Redesigning a minibinder for the acetylase RimI

The target is the ribosomal protein S18 acetylase RimI, or a domain of it: MITIRKSIASDIPILIDFQQKLALETEHVSLDPQILKKGLQALFDDPSKGFYNVVEESGIIIGCHMVTYEWSDWRNGMVLWLQSVYVMEAYRKKGIFKMMYDNILRIISEDDSLIGLRLYVDKTNERAMKVYQALGMNGDHYTVYEWMK

The starting design is a minibinder of 79 residues: GRLVRSPAMTLEEILARLEPIYREQLLESERELRARPEQVGSGETIFILQNEDGDYVRVQADFDAETREFRDFVLIVRQ

Here is the predicted structure of the unmutated complex.
Amino acid sequence: MITIRKSIASDIPILIDFQQKLALETEHVSLDPQILKKGLQALFDDPSKGFYNVVEESGIIIGCHMVTYEWSDWRNGMVLWLQSVYVMEAYRKKGIFKMMYDNILRIISEDDSLIGLRLYVDKTNERAMKVYQALGMNGDHYTVYEWMK
Amino acid sequence: GRLVRSPAMTLEEILARLEPIYREQLLESERELRARPEQVGSGETIFILQNEDGDYVRVQADFDAETREFRDFVLIVRQ
């Protein structure tokens, strides 16, 4: 029994846990839990920043993702960014990411102001890139550059 | 495949449209969520109802945590 719902503030403790695990697994970094808690609270306090969805199985949160926004003046619409994807290790390879992905596509299809979905992926993560390509995403057009203060 | 949405239905109406395996899953999940309204919160829930082959259908409904009720069930299918 699997459900997807928008996160609420009481989910913050599990979201902290998931994001710490995600960062350790993918970036080899340990996130400061106090900074992360403030960041999640700020997200829940201001819906214009984005939102989280959680996936539950039988009352247990087993995965999550965040959505953030990008305005496209060329398309007169909003691009969604898929970020902070985490699925508990025991629930991997069971199609949970595809369920989350399909749900985001549904959200986009039902709102004419939403025009597409973007994500970025570590260049060394060939497995994830193959998954995204199989879902029909195009990874060949742009390279992301960043400057962080 | 395009996603096609049914009209909004009552619980009784959507149960009548679902195959038995999906019906049992929806009832169990709906009951479990209604038992913990403060942990679920008000808003949209997507029920993922799976068959033995690993395919699934989606049912959307709106949860009201104050009344502990789901309403406006919508079957979402790929055309």

The site combines a strand near the target's N-terminus, running from I2 to R5, with a helix that presents M99, D102, R106 and E110. The binder's second strand pairs with the target strand through backbone hydrogen bonds, while side chains from its sheet meet the target helix. The binder's second helix and the following loop lie near target M1, R5 and E56. All structures and binding effects described here are computed, and none has been tested by experiment.

Round 1 combines E44M and Y56K, and the result is a large predicted loss. In the starting design, binder E44 on the second strand forms a salt bridge with target R106, while Y56 on the third strand rests against target M99 and hydrogen bonds to D102. The variant cannot be placed reliably on the target. Removing either the negative charge or the aromatic ring could be responsible, and neither change is kept.

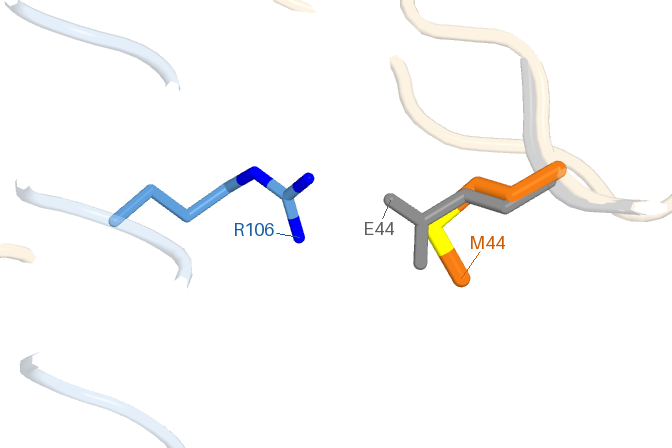
E44M is shown near target R106, with the variant laid onto the earlier pose and the old side chain in gray, the new in orange and the target residue in blue. Throughout, dashed lines are the polar contacts of just the one model drawn; the text follows the consensus of the predictions, so the two can differ.

Round 2 tries Q25E, which comes out behind the starting design in the prediction. On the binder's second helix, glutamine and glutamate both only graze target M1. A salt bridge appears elsewhere, between binder R78 and target D102, so the contacts do not explain the loss.

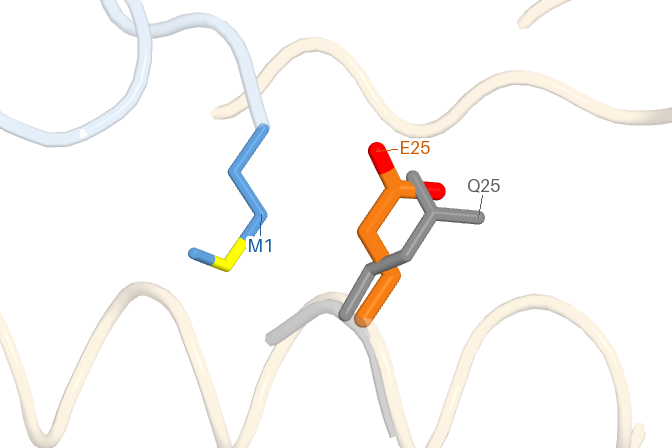
Q25E is shown beside target M1.

In round 3, I48R gives what is expected to be a much weaker binder. Binder I48, on the second strand, pairs its backbone with target I2 and sets its side chain among I2, I4 and M99. With arginine there is no dependable model of the complex, probably because this hydrophobic patch offers nothing to compensate for burying a charge.

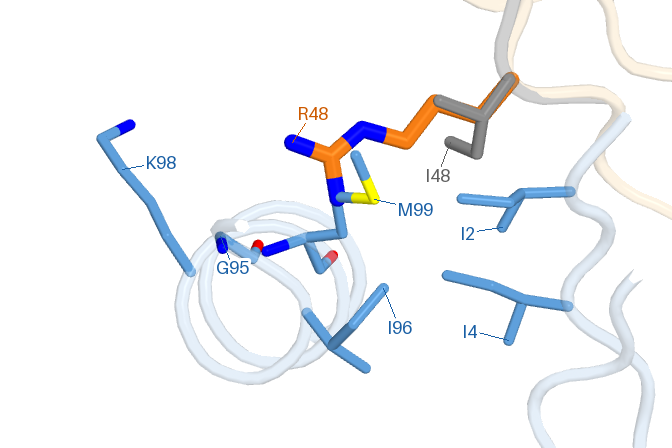
I48R is laid onto the earlier pose, among target residues including I2, I4 and M99.

Round 4 makes the change L3A and brings a predicted gain. Leucine on the binder's first strand lies against target R106, whereas alanine only brushes S109. Binder R58 also comes close to target R106, a like charge. Neither difference is an obvious benefit, so the cause is unclear. The L3A variant becomes the best design so far.

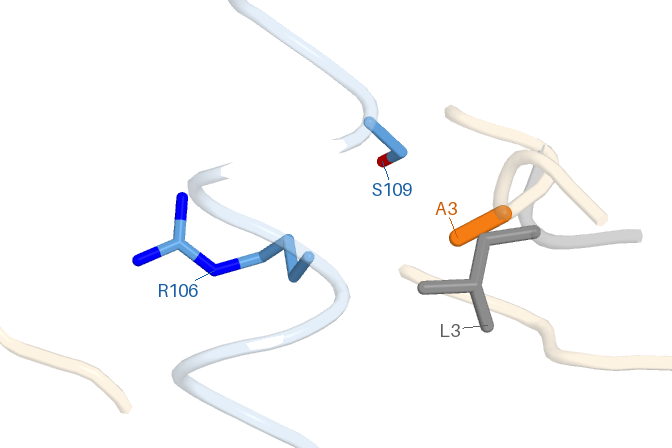
L3A is shown with target R106 and S109.

Round 5 adds Y56W to that design, and it falls far behind in the prediction. Tryptophan keeps the contact with target M99 and reaches K98, but the tyrosine's hydrogen bond to D102 is gone. Elsewhere, binder R36 approaches target R5, and binder R58 is no longer close to target R106. A likely reading is that a ring alone is insufficient here, and that the tyrosine hydroxyl matters too.

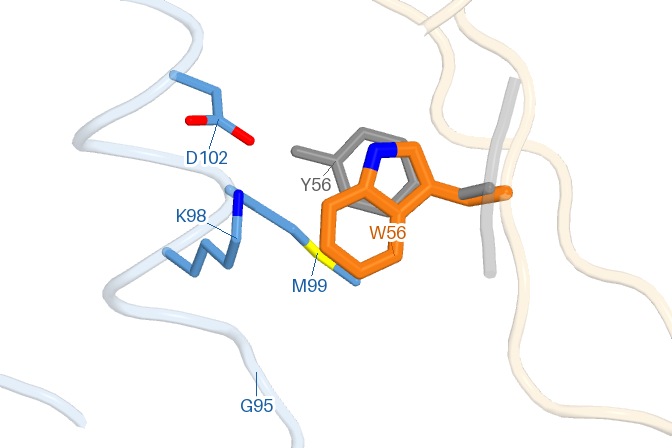
Y56W is shown with target G95, K98, M99 and D102.

In round 6, R36H produces a large predicted loss. Binder R36, in the loop after the second helix, forms a salt bridge with target E56, and the variant has no trustworthy bound arrangement. Histidine is shorter than arginine and mostly uncharged at neutral pH, so it probably cannot maintain that pairing.

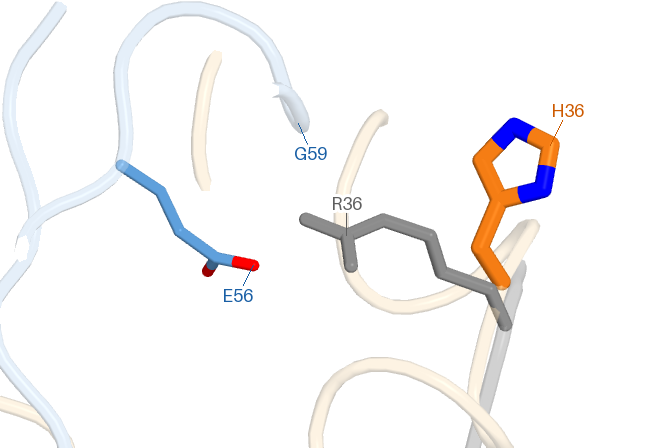
R36H is shown with target E56 and G59.

Round 7 tests V40T, and a much weaker binder is expected. In the same binder loop, valine lightly touches target R5 and I8, while threonine retains only the touch on I8. The hydrogen bond involving the backbone between binder Q39 and target R5 disappears, as does the close approach of binder E32 to target E56. Threonine is similar in shape but more polar, and it may alter how the loop sits.

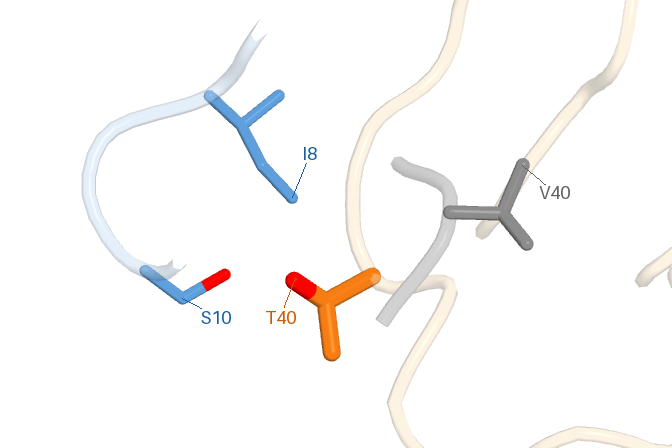
V40T is shown near target I8 and S10, with the old binder laid onto the new pose.

Round 8 introduces E38L, which comes out behind in the prediction. Binder E38, also in the loop, skims target I8 and S10, whereas leucine finds no lasting contact. Binder E32 exchanges its proximity to target E56 for a hydrogen bond to S58, and binder V40 settles against target R5, but Q39 again loses its hydrogen bond to that arginine. The rearrangement may cost more than the new contacts return.

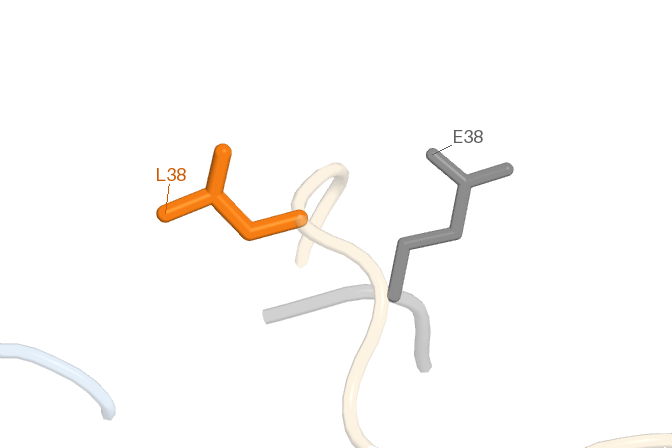
E38L is shown with the old binder laid onto the new pose and no target residue near enough to draw.

With I46D in round 9, the predicted loss is large. Binder I46, on the second strand, pairs its backbone with target I4 and leans on R106. The aspartate variant yields no convincing complex. An acid near arginine can look attractive, but this position seems to need a nonpolar surface, and aspartate also favors strands much less than isoleucine does.

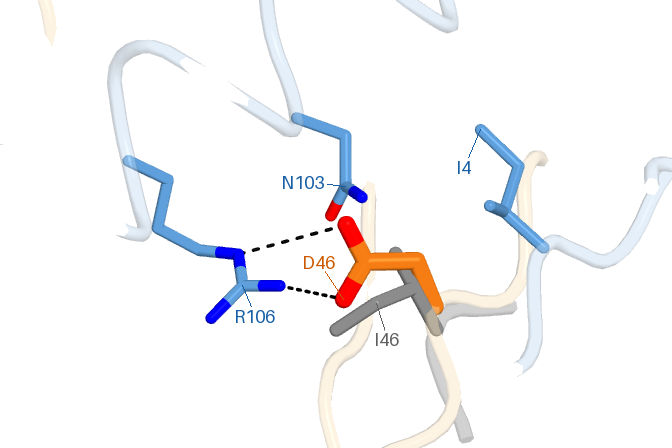
I46D is shown with target I4, N103 and R106.

Round 10 pairs Q25I with Y56R and lands far behind in the prediction. In the best design so far, binder Q25 rests on target M1, and binder Y56 engages target M99 and D102. The variant's placement is too uncertain to assign new contacts. Losing the tyrosine is a plausible cause, given round 5, but its effect cannot be separated from that of Q25I.

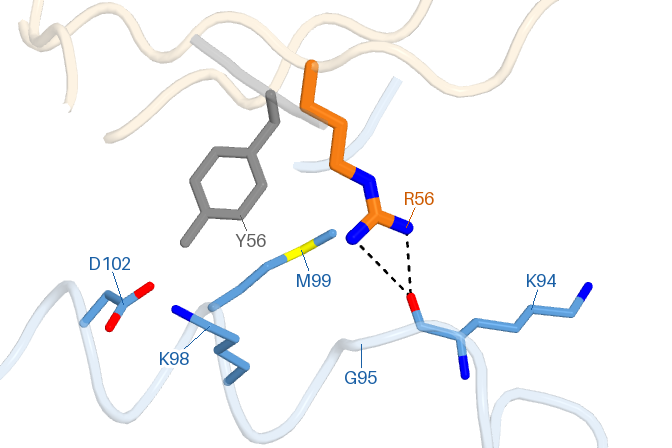
Y56R is shown with target residues including K98, M99 and D102.

In round 11, V40I is expected to give a weaker binder. The larger loop side chain makes fuller contact with target R5, and binder E32 is no longer near the like charge of target E56. Both look helpful, leaving the loss unexplained. Valine stays, having outperformed both a polar and a bulkier replacement in the predictions.

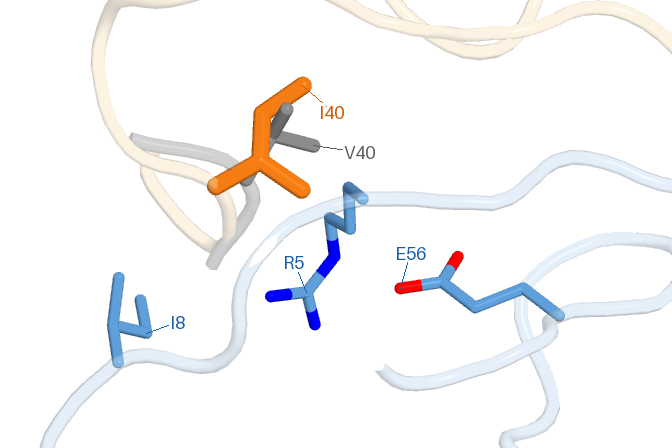
V40I is shown with target R5, I8 and E56.

Round 12 tries R58M, and it comes out ahead in the prediction. Arginine on the binder's third strand hydrogen bonds to the backbone of target D102, but sits close to the positive R106. Methionine instead lies against N103 and R106, and binder I46 gains side-chain contact with target I4. Replacing charge repulsion with nonpolar packing probably outweighs the lost hydrogen bond. R58M is carried forward alongside L3A.

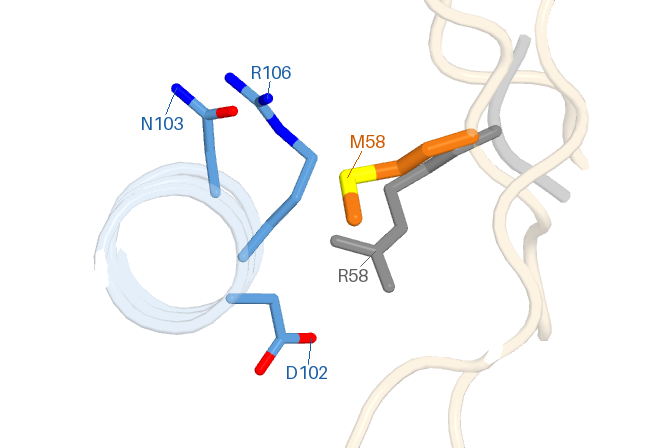
R58M is shown with target D102, N103 and R106.

Round 13 restores the original leucine with A3L, for a predicted gain. Binder A3 has no persistent contact at this stage, while leucine reaches target L105 and R106. Binder Y56 adds a hydrogen bond to the backbone of target K98, and binder M58 shifts from target R106 to D102. The contrast with round 4 suggests that positions 3 and 58 are coupled: alanine is preferred with arginine at 58, and leucine with methionine. The best design so far now differs from the start only by R58M.

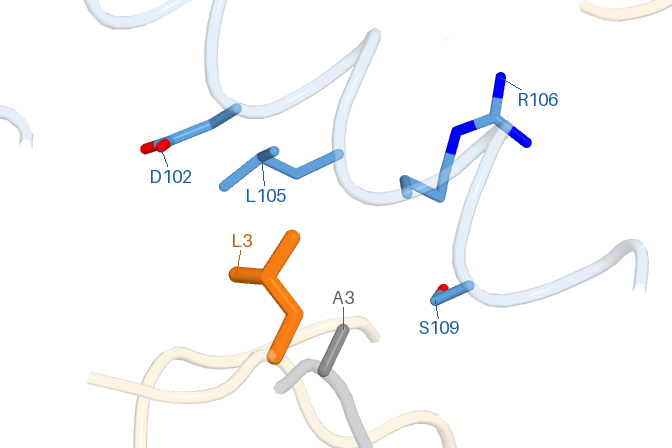
A3L is shown with target D102, L105, R106 and S109.

Round 14 combines S29T and R36H, and the outcome is a predicted loss. Serine on the binder's second helix sits against target M1, whereas threonine only grazes M1 and T3. Histidine gives up the salt bridge to target E56 and finds no stable partner. That missing bridge is consistent with round 6, although the loss is smaller here and the part played by S29T is unknown.

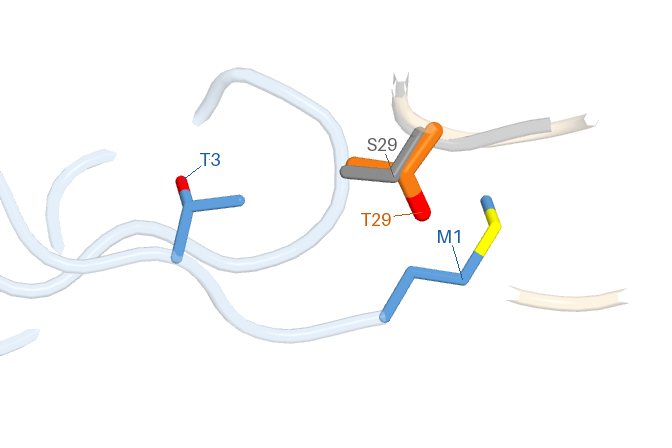
S29T is shown with target M1 and T3.

In round 15, I48L trails the best design so far in the prediction. Leucine preserves the backbone pairing with target I2 and the packing against I2 and M99, and it also reaches I4. However, binder I46 loses its packing against target I4, and binder Y56 loses its bond to the backbone of target K98. The differently branched side chain appears to fit at its neighbors' expense.

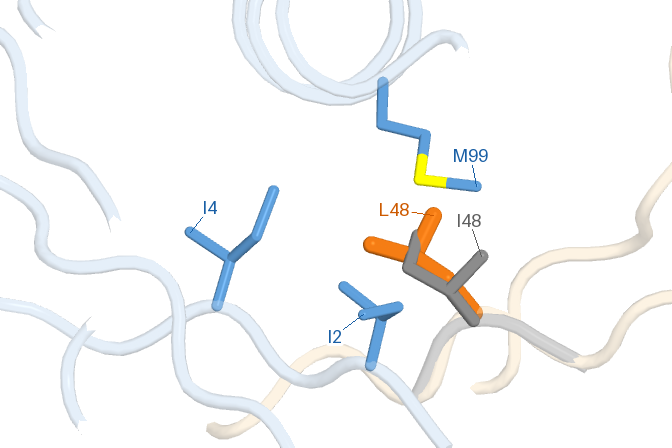
I48L is shown with target I2, I4 and M99.

Round 16 tests Q60E, which leaves predicted binding about level. On the binder's third strand, a hydrogen bond to target R106 becomes a salt bridge, but the new negative charge also lies near target E110. Attraction and repulsion may roughly cancel, and glutamine is retained.

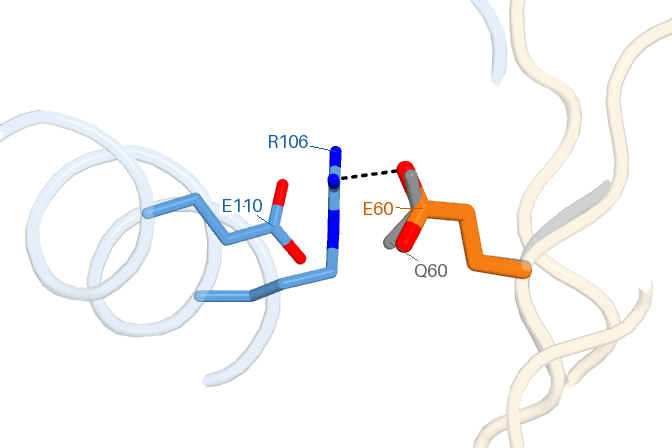
Q60E is shown with target R106 and E110.

Round 17 introduces Q25F, and the variant is expected to bind more weakly. Glutamine lies against target M1, whereas phenylalanine holds no consistent contact, and binder E28 loses its own contact with M1. The ring apparently fails to use this methionine as a hydrophobic partner.

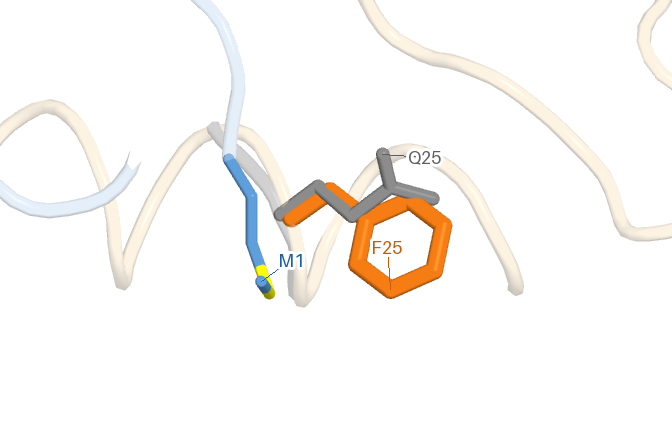
Q25F is shown with target M1.

Round 18 makes R31A and T45I together and yields a predicted gain. Position 31, on the binder's second helix, has no sustained target contact as either arginine or alanine. Position 45, on the second strand, lies against target T3 before and after. Isoleucine may offer T3 more nonpolar surface, and alanine may support the helix, but neither change is tested alone. Both are kept.

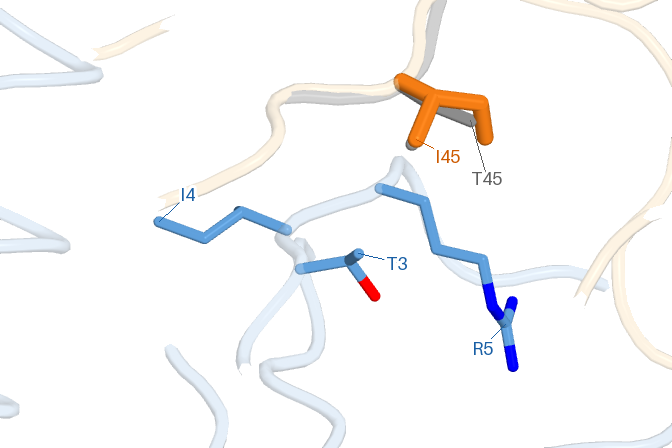
T45I is shown with target T3, I4 and R5.

The best design overall carries R31A, T45I and R58M. It comes out far ahead of the start in the prediction, and its interface is modeled with confidence.

Its sequence is: GRLVRSPAMTLEEILARLEPIYREQLLESEAELRARPEQVGSGEIIFILQNEDGDYVMVQADFDAETREFRDFVLIVRQ

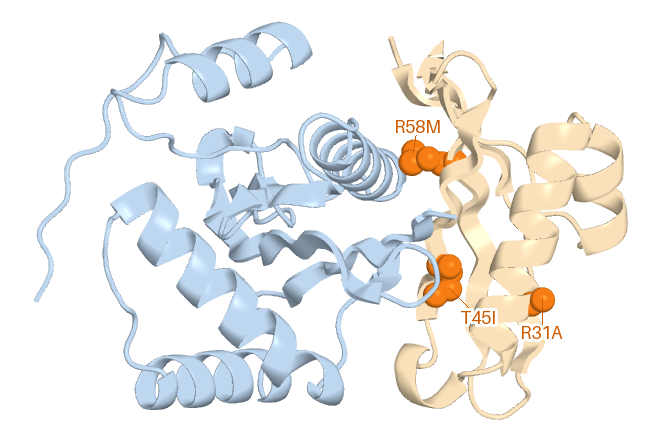
The whole final complex is shown with the target in pale blue, the binder in pale orange and the side chains that differ from the start as orange spheres.

Against this target, the predictions favor an interface built on strand pairing, with binder I46 and I48 bonded to the backbones of target I4 and I2. Hydrophobic, beta-branched side chains suit both positions. The charged replacements bring large predicted losses, and even leucine at 48 falls behind. Binder I45 and F47 cover target T3 alongside them. At position 56, tyrosine is preferred, probably because it offers both a ring to target M99 and a hydroxyl to D102.

Around target R106, the predictions favor nonpolar packing and no competing positive charge. Methionine is preferred to arginine at binder position 58, and with it in place, leucine is preferred at position 3. Binder E44 and Q60 supply polar partners for R106, while an acid at 60, close to target E110, brings no predicted benefit.

At the other side of the site, the predictions favor keeping binder R36 for its salt bridge to target E56, Q25 near target M1, and E38 and V40 on either side of the hydrogen-bonding Q39. The changes to avoid are those that put charge into the hydrophobic strand contacts, remove the tyrosine or the loop's salt bridge, or add a local contact while disturbing those of neighboring residues.